# A nanobody against a putative bacterial cytochrome P460

The binder covers a surface of a putative bacterial cytochrome P460 where a helical stretch lies beside several strands and their adjoining loops. All structures and binding outcomes described here are computed, not measured.

Target sequence: MKNTSTAALLLAAAAFTTATTLNAETKAAKPVHGEYKDWLTLSVSHRLDKHLVRSILGNDVAIKAARAGNTNPWPDGTIFAKVGWKEKTHPNWPQAVVPGEFAGAEAMVKDSKKFAETGGWGFGHWEGDKLVMNDKEKSATCFACHTPMKDNDYVYTVPVLQ

Starting nanobody: QLQLVESGGGLVQPGGSLRLSCAASGFTLSKNLMAWVRQPHGKGLEYIATIGGSGDFTWYSDSVKGRFTISRDNAKNTLYLQMNSLKPEDTAMYYCARLEDDEFGGIRLYKGQGTQVTVSS

Residues are numbered sequentially along each chain, not by an antibody scheme. Each mutant is made from and compared with the template, the best design so far. The starting design has no reliably modelled pose, so its contacts are unknown.

## The binder's CDR loops and their flanks

L99T+E103W makes one CDR3 position smaller and more polar, and turns another from acidic to aromatic. Predicted affinity falls. The mutant cannot be placed reliably either, so contacts offer no explanation.

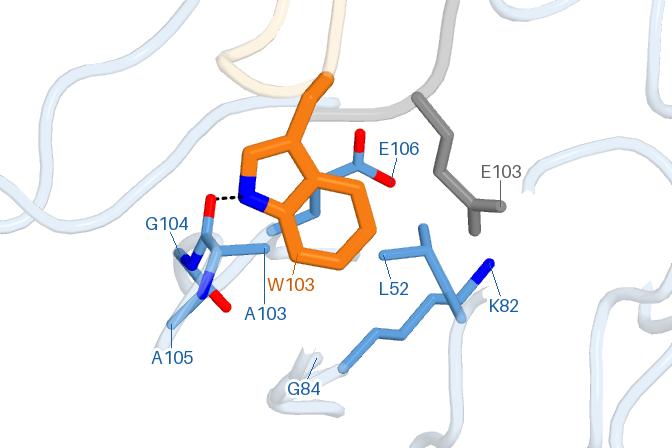
Binder E103W is shown near target L52, K82 and E106, with the old side chain gray, the new one orange and target residues blue. Each close-up shows one of several predicted models, with close polar atoms joined by dashes; a bond that most other predictions lack is treated as absent in the text.

L33T+F104Y puts a small polar residue at the end of CDR1 and adds a hydroxyl to a CDR3 ring. The pair lowers predicted affinity, and the pose stays uncertain.

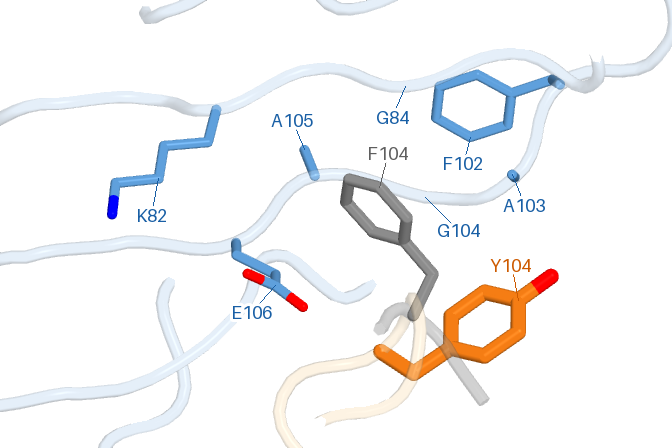
Binder F104Y is shown with target K82, G84 and F102 to E106.

L33H+L99Y replaces leucines in CDR1 and CDR3 with polar rings. Predicted affinity drops, with no dependable interface to suggest why.

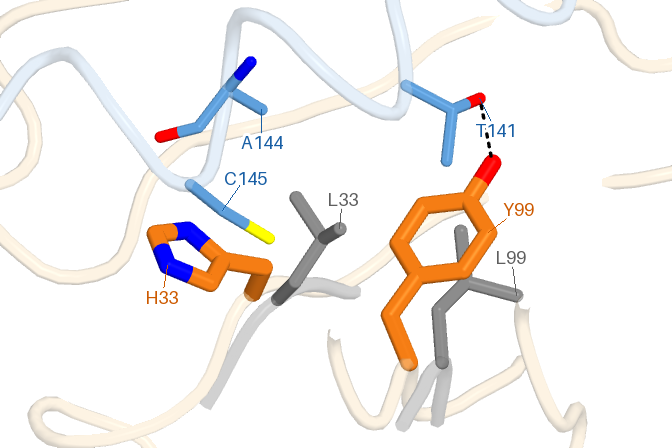
Binder L33H+L99Y appears with target T141, A144 and C145.

L33Y+F104H enlarges the CDR1 side chain and makes the CDR3 ring more polar. The result is lower predicted affinity and an unresolved binding mode.

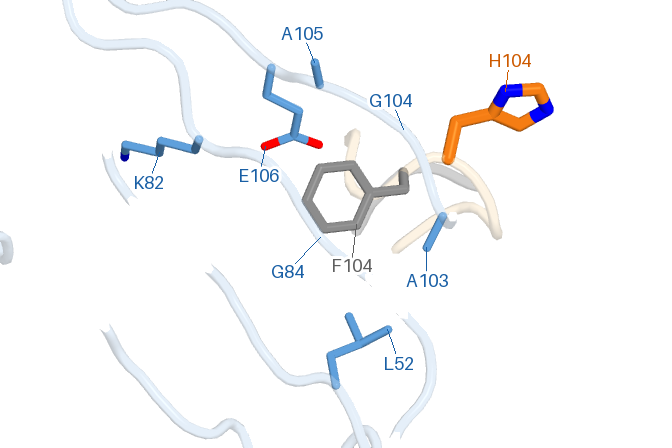
Binder F104H is drawn with target L52, K82, G84 and A103 to E106.

W59P exchanges a tryptophan flanking CDR2 for proline. Predicted affinity falls. Proline removes aromatic surface and can disrupt a strand, but no trustworthy pose supports either explanation.

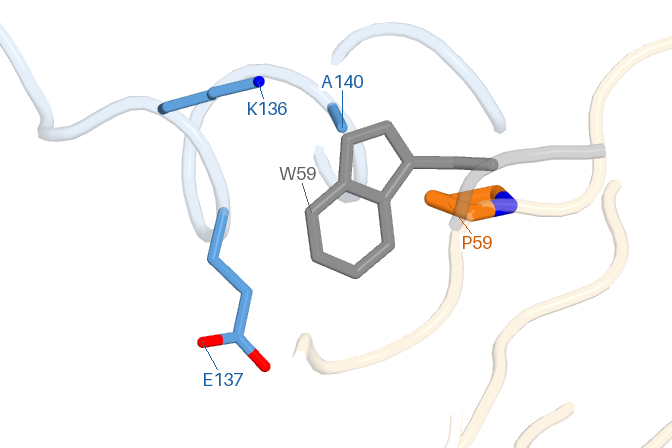
Binder W59P is shown with target K136, E137 and A140.

L33V shortens the CDR1 side chain while keeping it hydrophobic. Predicted affinity rises, and this mutant becomes the template. The binder now has a well-defined pose, with V33 against target A144 and C145. A compact, branched side chain probably fits this helix surface better than leucine does.

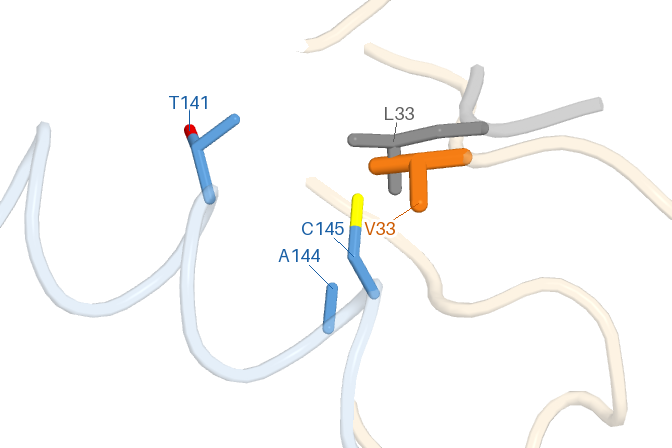
Binder L33V appears with target T141, A144 and C145.

## The target's helix and charged residues

D102Y+I107Y changes CDR3, where D102 forms a salt bridge to target K50 and I107 rests on target K138 and T141. Predicted affinity falls. Y102 finds no stable partner, Y107 retains only T141, and binder E100 also loses its bridge to K50. Lost charge pairing or poorer helix packing could be responsible.

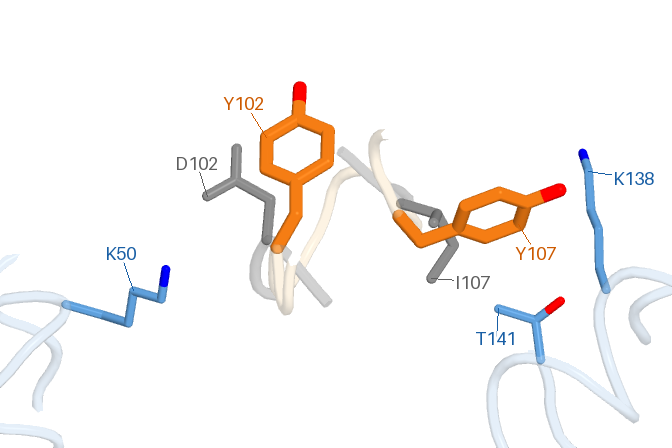
Binder D102Y+I107Y is drawn with target K50, K138 and T141.

D101T+I107V removes an acid lying close to target E106 and trims the isoleucine touching target K138 and T141. Together they lower predicted affinity. T101 meets target C142, but V107 loses K138. Binder Y47, F57 and E103 also lose contact with target E137, A140 and K82, respectively. These losses may outweigh any relief of charge repulsion.

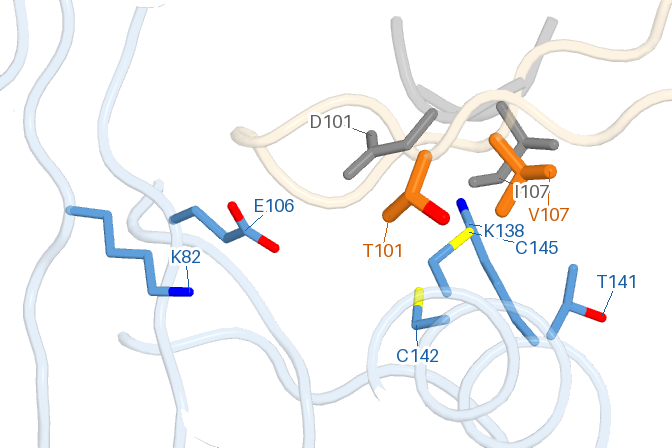
Binder D101T+I107V is shown with target E106, K138, T141 and C142.

V33I+E103D enlarges the valine on target A144 and C145 and shortens the glutamate that bridges to target R47, R54 and K82. Predicted affinity declines. The helix contacts and salt bridges persist, but D103 no longer packs against R54 and sits near the like charge of target E106. Either the shorter reach or crowding at binder position 33 may be the cost.

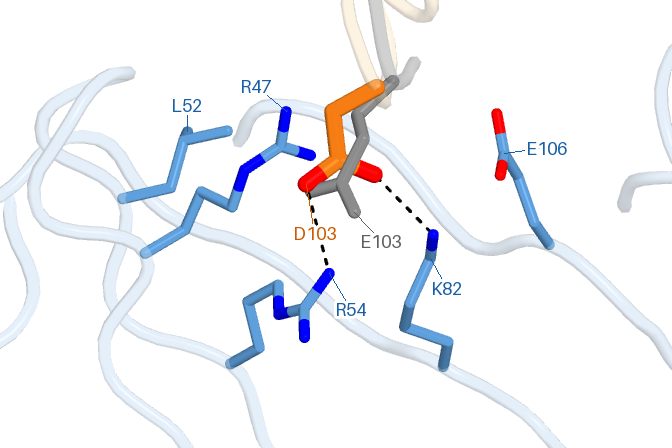
Binder E103D appears with target R47, L52, R54, K82 and E106.

E103D+R108I shortens the same bridging glutamate and replaces a CDR3 arginine that has no persistent target contact. Predicted affinity falls sharply, and the pose becomes unreliable. Binder R108 might support the loop's shape, but its effect cannot be separated from that of E103D.

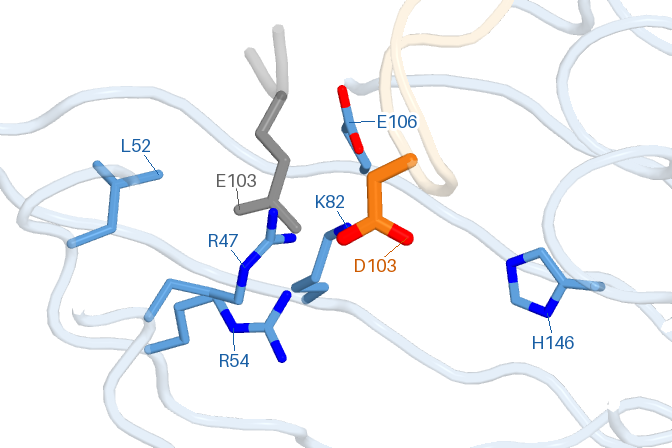
Binder E103D is laid onto the template's pose, with target R47, R54, K82 and E106.

K31S+F57Y alters a CDR1 lysine without a stable target partner and the CDR2 ring lying on target A140, F143, A144 and T147. Predicted affinity falls, leaving L33V as the template. Y57 touches the same residues and S31 remains free, so the contacts do not explain the result.

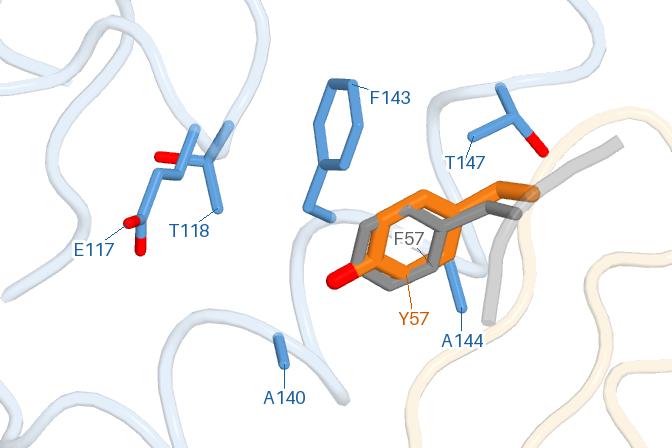
Binder F57Y is drawn with target A140, F143, A144 and T147.

G52D+D101Y gives a side chain to a CDR2 glycine that grazes target A144 and replaces the acid near target E106. Predicted affinity rises, and both mutations join L33V in the template. D52 packs against A144 and hydrogen-bonds to target T147, while Y101 hydrogen-bonds to E106 and touches target C142. Either mutation could supply the gain, which comes despite binder E100 losing its bridge to target K50 and binder E103 leaving target L52 and nearing E106.

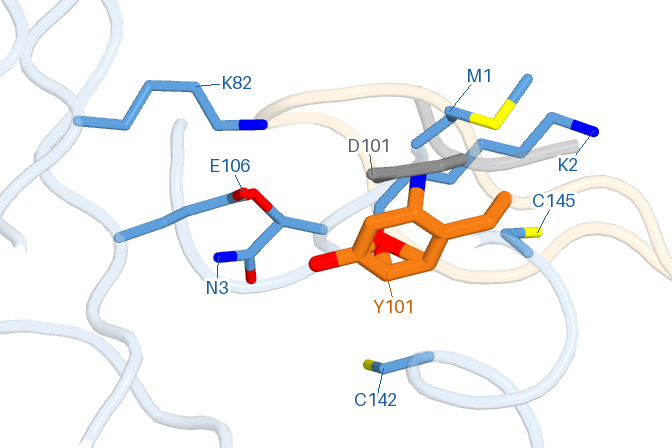
Binder D101Y is shown with target K82, E106, C142 and C145.

## The target's strands and the adjoining helix

F104A+G106W changes two CDR3 residues. F104 lies across target L52, K82 to G84 and A103 to E106, with a backbone hydrogen bond to E106, whereas binder G106 has no lasting contact. Predicted affinity drops steeply. In a shifted pose, binder A104 only brushes target A103 and E106, W106 meets target H125 and K138, and Y101 loses its hydrogen bond. Loss of the ring's broad packing is a likely cause, although the tryptophan may contribute.

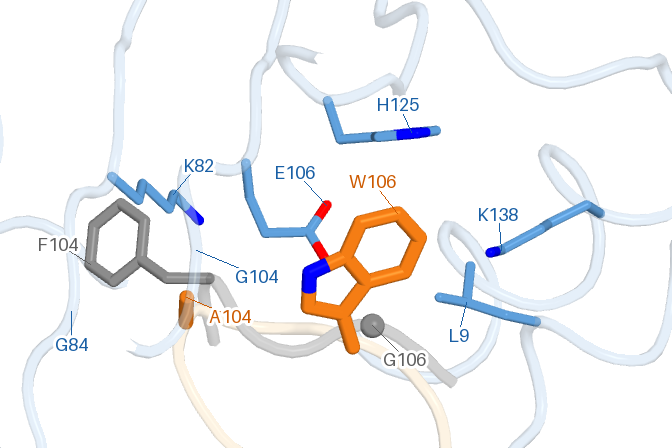
Binder F104A+G106W appears with target K82, G104, E106, H125 and K138, with the old binder laid onto the new pose.

G106D places an acid at that same non-contacting glycine. Predicted affinity falls. D106 gains no steady partner, the pose moves, and the bonds from binder K65, Y101 and D102 to target E117, E106 and K50, respectively, disappear. Glycine may permit a loop conformation that larger residues disfavor.

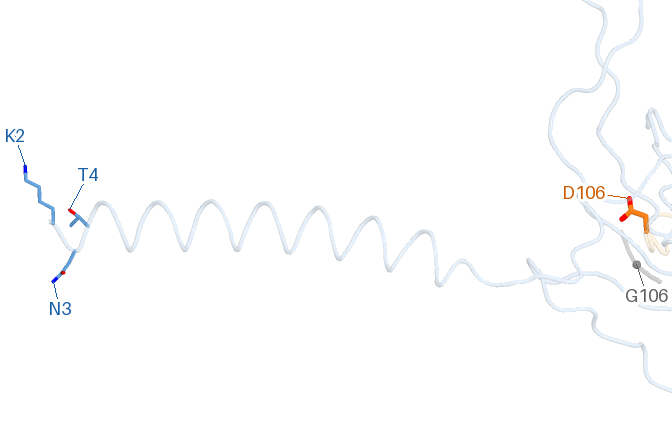
Binder G106D is drawn with target K2, N3 and T4.

E100I+Y101L replaces a glutamate that now lacks a target partner and the tyrosine that engages target E106 and C142. A large fall in predicted affinity follows. I100 makes no stable contact, while L101 touches target C145 and forms a backbone hydrogen bond to target K50, whose bridge to binder D102 is lost. Leucine's side chain cannot hydrogen-bond to E106, which plausibly contributes.

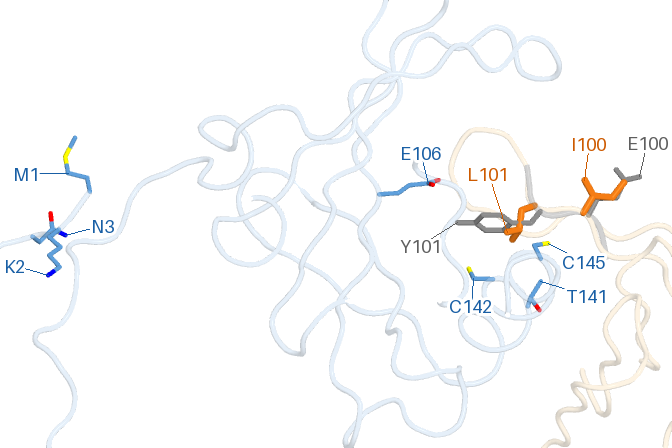
Binder E100I+Y101L is shown with target E106, T141, C142 and C145.

Y101Q changes only the tyrosine contacting target E106 and C142. Predicted affinity falls sharply. Q101 rests on target C145 without bonding to E106, and binder K65 and D102 lose their salt bridges. Polarity alone seems insufficient, and the rigid ring probably positions both its hydroxyl and the surrounding loop.

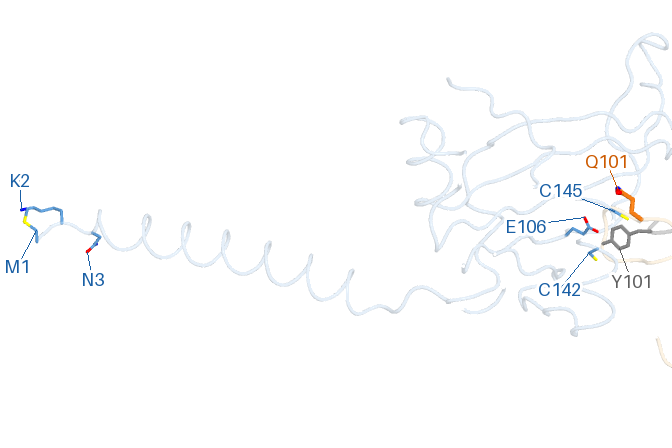
Binder Y101Q appears with target E106, C142 and C145.

G53F+D102E adds a ring at a CDR2 glycine with no regular target contact and lengthens the acid paired with target K50. Predicted affinity rises, and the template takes both mutations. The pose shifts, with F53 against target C145 and P148 and binder E103 back on target L52. E102 has no stable partner, and Y101 leaves target C142. New hydrophobic packing may outweigh the lost salt bridge, although neither mutation is tested alone.

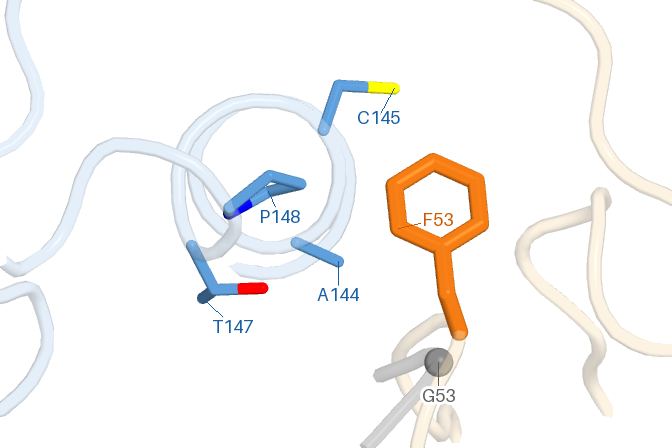
Binder G53F is drawn with target A144, C145, T147 and P148.

## The whole interface

The best design overall is L33V+G52D+G53F+D101Y+D102E. Its predicted affinity is far above that of the start, and its interface is modelled with confidence.

Final nanobody: QLQLVESGGGLVQPGGSLRLSCAASGFTLSKNVMAWVRQPHGKGLEYIATIDFSGDFTWYSDSVKGRFTISRDNAKNTLYLQMNSLKPEDTAMYYCARLEYEEFGGIRLYKGQGTQVTVSS

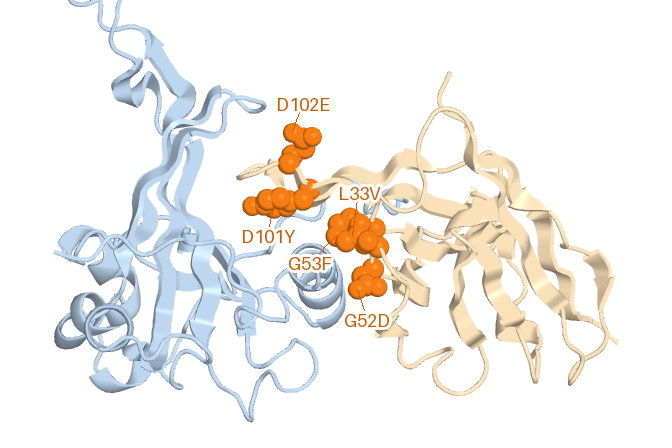
The final complex is shown with the target pale blue, the binder pale orange and the side chains that differ from the start as orange spheres.

Along the target helix, the predictions favor mostly hydrophobic packing. Compact binder V33 sits on target A144, while the rings of binder Y47, F53, F57 and W59 cover the surface from target E137 to P148. Binder L99 and I107 meet target T141, and binder D52 adds a hydrogen bond to target T147.

On the strands, the predictions favor a long acid at binder position 103 for target R47, R54 and K82. They also favor a phenylalanine at position 104 to cover the glycine- and alanine-rich patch, and a tyrosine at position 101 to hydrogen-bond to target E106. A salt bridge to target K50 appears dispensable.

Single mutations argue against leucine at binder position 33, proline at 59, glutamine at 101 and aspartate at 106. Shortening binder E103 or replacing F104 or I107 also accompanies lower predicted affinity, though that evidence comes only from paired mutations.